Designing a nanobody against an Aquificota kinase domain

The target is a protein kinase domain-containing protein from Aquificota, possibly just one domain of it.

Target sequence: MKFSEFIKEVQNLQELAEGWRGKVYTGYWRGKKVAIKVAKAPDKVKAIQKEAEILEKLKGLKGFPQILFKGEDFFVYEFIEGKPFGKLKIGEEEKKRLLKEVLEKAYLLDRMGINRDEFSNIYKNVLVGDKGEVFVIDFDRGTFKKNPSNVRQFLQLLKREGFLSQEEAIELGKRYKENPEEVIKEIRKVLS

Starting nanobody: QVQLQESGGGLVQAGGSLKLSCTASGLPDGQPINGWFRQIARKKREFVASIDPGDGDTNYLDSVKGRFIISRDDAKNTLYLQMNSLKPEDTAVYYCAADGGSQYITLEEFYLYWGQGTQVTVSS

Predicted starting complex, target first:
Amino acid sequence: MKFSEFIKEVQNLQELAEGWRGKVYTGYWRGKKVAIKVAKAPDKVKAIQKEAEILEKLKGLKGFPQILFKGEDFFVYEFIEGKPFGKLKIGEEEKKRLLKEVLEKAYLLDRMGINRDEFSNIYKNVLVGDKGEVFVIDFDRGTFKKNPSNVRQFLQLLKREGFLSQEEAIELGKRYKENPEEVIKEIRKVLS
Amino acid sequence: QVQLQESGGGLVQAGGSLKLSCTASGLPDGQPINGWFRQIARKKREFVASIDPGDGDTNYLDSVKGRFIISRDDAKNTLYLQMNSLKPEDTAVYYCAADGGSQYITLEEFYLYWGQGTQVTVSS
Repeated sequence: MKFSEFIKEVQNLQELAEGWRGKVYTGYWRGKKVAIKVAKAPDKVKAIQKEAEILEKLKGLKGFPQILFKGEDFFVYEFIEGKPFGKLKIGEEEKKRLLKEVLEKAYLLDRMGINRDEFSNIYKNVLVGDKGEVFVIDFDRGTFKKNPSNVRQFLQLLKREGFLSQEEAIELGKRYKENPEEVIKEIRKVLS
Repeated sequence: QVQLQESGGGLVQAGGSLKLSCTASGLPDGQPINGWFRQIARKKREFVASIDPGDGDTNYLDSVKGRFIISRDDAKNTLYLQMNSLKPEDTAVYYCAADGGSQYITLEEFYLYWGQGTQVTVSS
């Protein structure tokens, strides 16, 4: 089923945004508020299908887009309400709490063999809801990988934010492959 | 302190051309200047153009497509907007922006850093 046929079932369809590979629409489908990402050109279809594949693996996991339907050139997911991390006006303690939640999602993705390639720069593609919920969005550049680098990329973010020195970030990154649970415990303490 | 600076604005006759440029100081590594927005008097800022810093893919507001050309000089981290066949409707304050998302490149709230704006006025 193509997007052009699917939208006949969607109420109040509105274009929300355009990205590099797809357009994002919002609307109501079977009584649920949804977002719909469609390939904006035929040569973008494979990328949209790859992203949908990744989201299928994340189904049922909190803090990720919850895919509802996959078509030929589009996919449908539950609408995510939130503000980009970079636009928040928050104190140090709330920032640490949010960063801990991002860490747990990066670690989960690593264990699932999903590489997102965006965890060194979360300001635009981590959304925070009104109740402080953390959503990791945009798997446009996501891949399946035996040894993903999501947590190691997140260490670079923590260095940039001043929670780790360069030496600490390198040392933790080197240990991560062999002792992931111990490294995660240390990062949690840094963010406490 | 991150600062973005636009230049190249001014007054031009309808059908004329201008080239805007945007430079930055203090931008963290890997956070390129990649988007142009404009504000027509008392309206919300609207997306104009963006360029993917990775592969050079571009995206344009429909009303400027074919007339405006976005480009980058990666070595200087400088963003350009060549504006051709200008119309009075293009009169606005033009802003450059950095660190846009890949899914929401047309939404201003997904850009972290902004310039102060440069006025473009197209007379009939």

The site includes the target's stretch from L16 to W20, nonpolar side chains such as V24 and I137, and charged ones such as K37, K124 and D138. The nanobody meets it mainly through its CDR3 loop, supported by CDR2. All effects on binding are estimated from modeled structures, and none has been tested by experiment. Each design is compared with the baseline, the best design so far, initially the starting nanobody.

What does S102->Y in the binder's CDR3 do?

Prediction: Predicted affinity decreases sharply. The serine hydrogen bonds to target D138 while its backbone pairs with that of target W20. The mutant cannot be placed reliably, perhaps because the ring needs too much room.

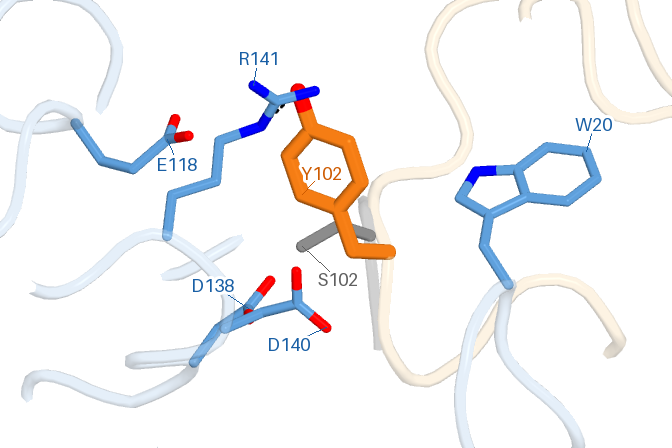
S102->Y near target W20 and D138, with the old side chain gray, the new one orange and target residues blue. Throughout, dashed lines are the polar contacts of just the one model drawn; the text follows the consensus of the predictions, so the two can differ.

What if CDR3 takes Q103->S and I105->R?

Prediction: Predicted binding is greatly reduced. Binder Q103 hydrogen bonds to target K37 and Y77, and binder I105 lies against target E18, G19 and W20. No convincing complex emerges. Serine may be too short, or arginine a poor replacement for compact nonpolar packing.

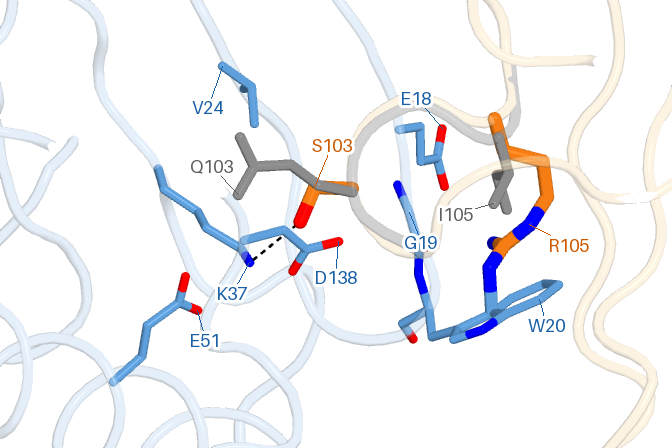
Q103->S and I105->R with target E18, W20 and K37.

How does Q103->R fare alongside F110->L?

Prediction: There is a large decrease in predicted affinity, and the binding geometry is uncertain. Arginine could bring positive charge near target K37, while leucine removes the ring that rests on target P84 and L127.

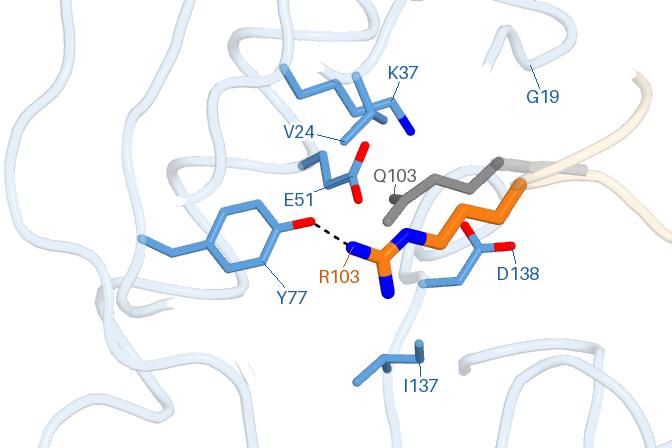
Q103->R with target K37, E51 and Y77.

What follows from D99->Q and G100->R, earlier in CDR3?

Prediction: Predicted binding is much reduced. Binder D99 forms a salt bridge with target K124 and a hydrogen bond to target N121, while the glycine only grazes that lysine. Removing an acid and adding a base could repel the lysine, though no dependable model shows this.

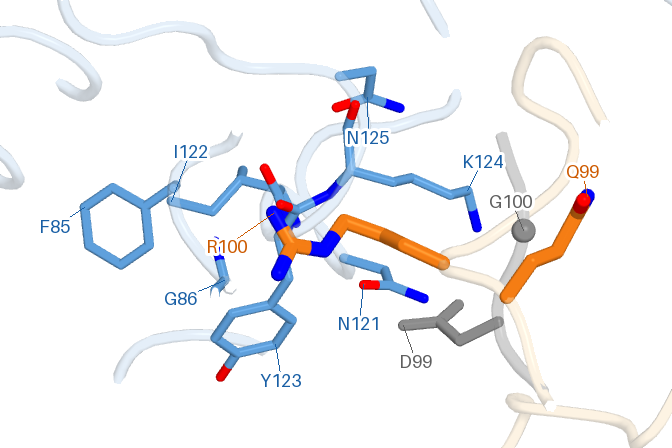
D99->Q and G100->R laid onto the baseline's pose, near target N121 and K124.

What about D99->N with F110->L?

Prediction: Predicted affinity decreases steeply, with no trustworthy placement. Asparagine keeps aspartate's shape but cannot form its salt bridge to target K124. The phenylalanine ring is also gone, so charge alone cannot be blamed.

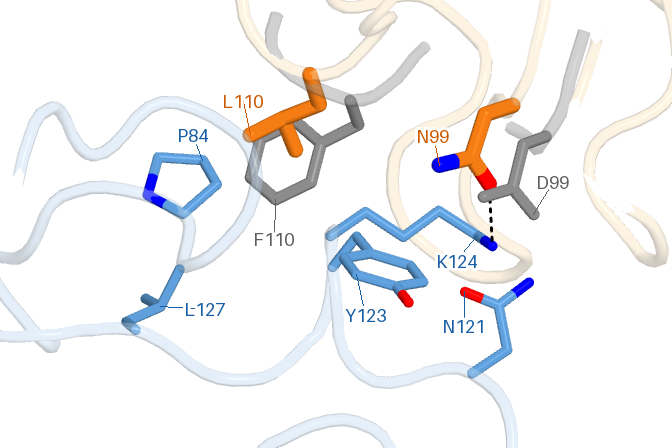
D99->N and F110->L with target P84, K124 and L127.

How does S102->Q compare with the baseline?

Prediction: Predicted binding is reduced, though less severely than with tyrosine. Glutamine could in principle hydrogen bond to target D138 as serine does, yet its contacts remain unresolved. Both replacements are larger than serine, suggesting limited space.

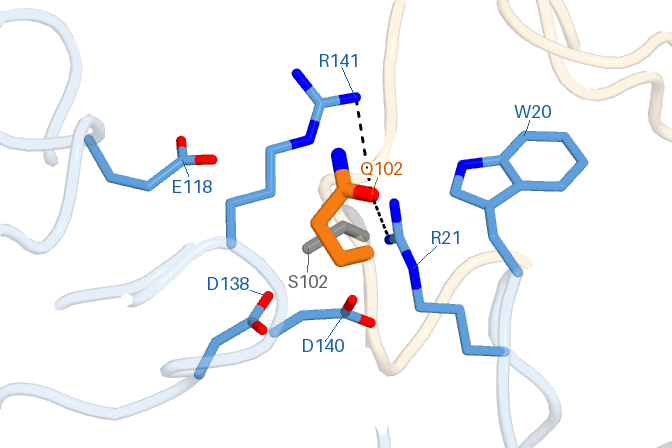
S102->Q with target W20, D138 and D140.

What happens with D52->M in CDR2 and Y104->L in CDR3?

Prediction: The pair strongly decreases predicted affinity. The aspartate touches target W20, and the tyrosine nestles against target A17, V24 and I137. Leucine may cover that nonpolar surface less fully, but the new interface is too uncertain to tell.

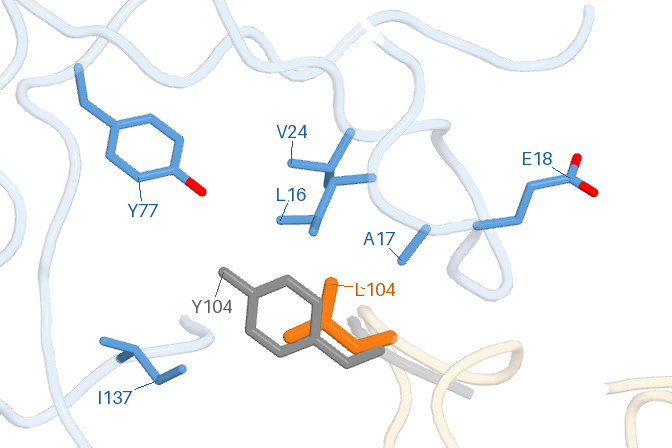
Y104->L with target A17, V24 and I137.

What if Q103->H accompanies I105->R?

Prediction: Predicted binding is heavily reduced, without a well-defined complex. Histidine's rigid ring may miss glutamine's hydrogen bonds to target K37 and Y77, or the arginine may disturb packing near target W20.

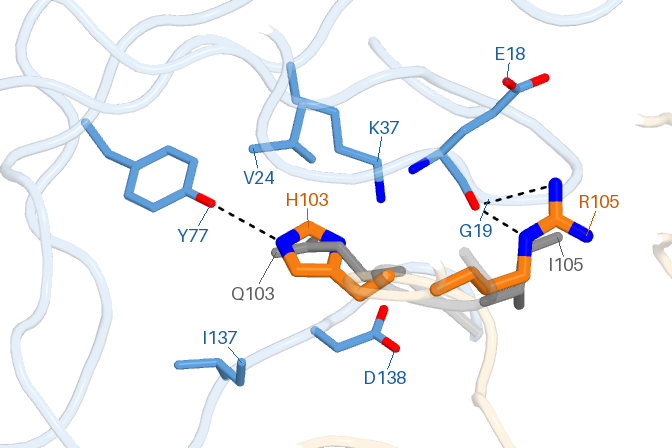
Q103->H and I105->R with target E18, K37 and Y77.

How do D52->V and F110->Y affect the design?

Prediction: Predicted affinity decreases substantially, and the nanobody's placement is unclear. Tyrosine adds a hydroxyl where phenylalanine meets nonpolar target P84 and L127, while valine puts a branched side chain at a position facing target W20. Either might fit poorly.

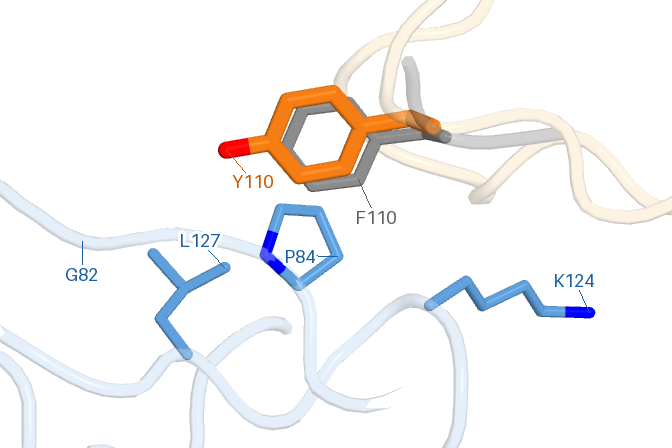
F110->Y with target P84 and L127.

What comes of Y104->L with L107->R?

Prediction: Predicted binding is far weaker. Binder L107 sits against target L16 and A17, next to the tyrosine's patch. No reliable pose results, plausibly because losing a ring and adding a charge is a poor match for this greasy surface.

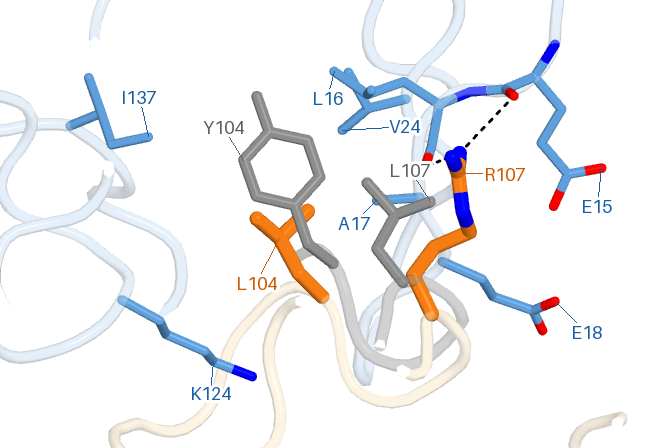
Y104->L and L107->R with target L16, A17 and V24.

What happens with D52->Q and G101->N?

Prediction: Predicted affinity increases, and both mutations enter the baseline. Glutamine keeps the contact with target W20. Where glycine only brushes target W20 and K124, asparagine packs against K124 and hydrogen bonds to its backbone. The backbone of binder G100 also gains a hydrogen bond to that lysine. These additions may explain the gain, although neither mutation is tested alone.

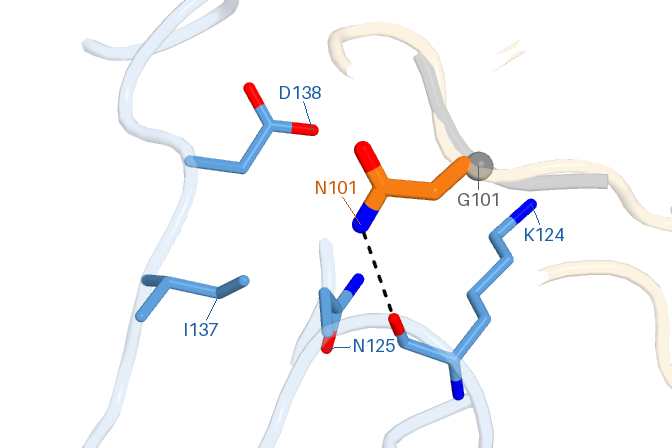
G101->N with target K124 and N125.

What about P32->S in CDR1 and G54->R in CDR2?

Prediction: Predicted binding is improved, so both are carried forward. The contacts do not explain why. Neither residue at binder position 32 steadily touches the target. Unlike the glycine, the arginine approaches target R141, but the two carry the same charge. Binder S102 also loses a hydrogen bond to target D140.

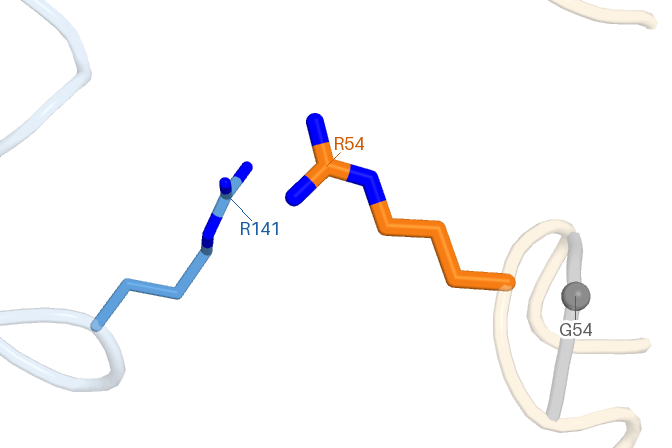
G54->R with target R141.

What does S50->A in CDR2 do?

Prediction: This mutation increases predicted affinity and joins the baseline. Both side chains lie against target W20, and dropping the hydroxyl probably suits that aromatic surface. Binder D57 now also touches W20, and binder N59 gains a hydrogen bond to target E18.

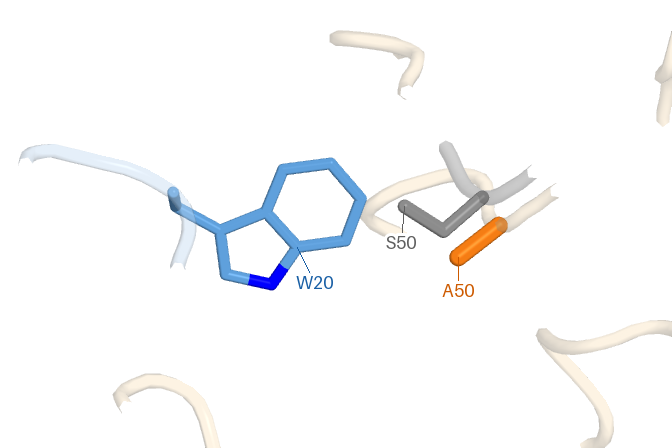
S50->A with target W20.

How does CDR3 respond to Q103->Y and E108->L?

Prediction: Predicted binding is greatly reduced, and the baseline stands. Tyrosine touches more of the target and hydrogen bonds to target E51, but gives up glutamine's hydrogen bonds to target K37 and Y77. Leucine loses glutamate's faint contact with target K87. Elsewhere, binder S102 gains packing against target D140, and binder D57 leaves target W20. The original hydrogen bonds may matter more than extra packing, though the two mutations cannot be separated.

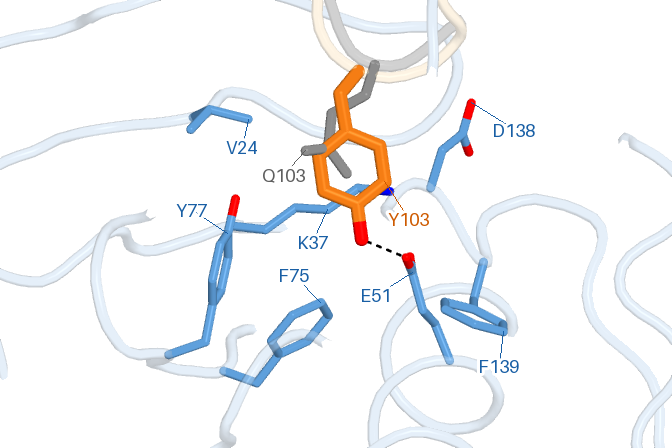
Q103->Y with target K37, E51 and Y77.

What follows from D57->L in CDR2 and L107->F in CDR3?

Prediction: Predicted affinity decreases sharply, so neither is kept. Leucine cannot maintain the aspartate's salt bridge to target K44, and phenylalanine may crowd target L16 and A17. Without a credible pose, both explanations are tentative.

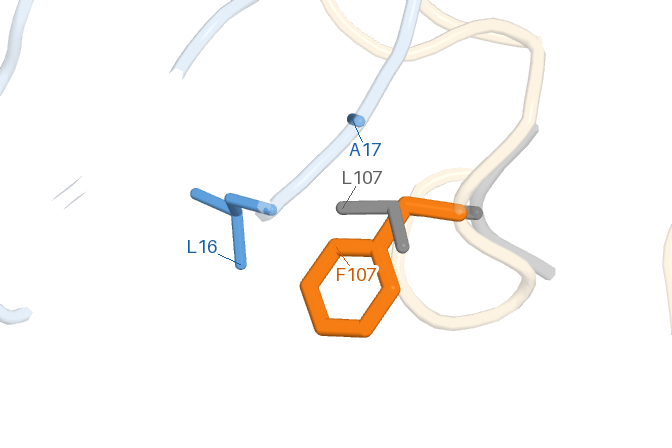
L107->F with target L16 and A17.

The best design carries P32->S, S50->A, D52->Q, G54->R and G101->N. Its predicted binding is greatly improved over the start, and its interface is modeled with confidence.

Final sequence: QVQLQESGGGLVQAGGSLKLSCTASGLPDGQSINGWFRQIARKKREFVAAIQPRDGDTNYLDSVKGRFIISRDDAKNTLYLQMNSLKPEDTAVYYCAADGNSQYITLEEFYLYWGQGTQVTVSS

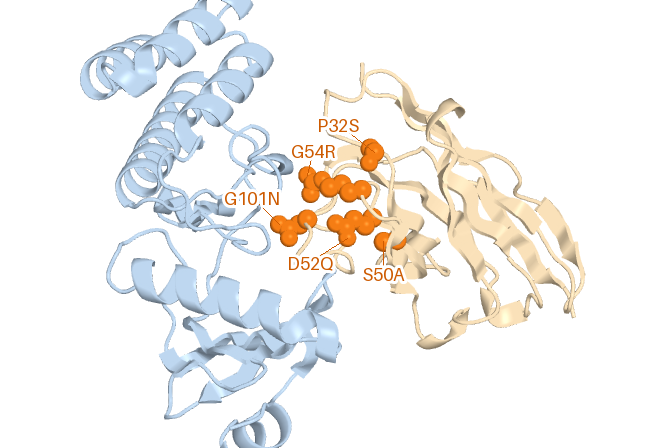
The final complex, with the target pale blue, the binder pale orange and side chains that differ from the start as orange spheres.

Against this target, the predictions favor an interface carried by CDR3. Its polar side chains are an acid at 99 and asparagine at 101 for target K124, a small serine at 102 for target D138, and glutamine at 103 for target K37 and Y77. Binder Y104, I105, L107 and F110 supply nonpolar packing, while the loop's backbone pairs with target E18 through W20. In CDR2, the favored set is alanine at 50 and glutamine at 52 against target W20, with an acid at 57 for target K44.

The predictions argue against enlarging binder position 102. They also disfavor designs that replace Q103, neutralize D57 or D99, or reshape or charge the nonpolar contacts, although that evidence comes only from paired mutations.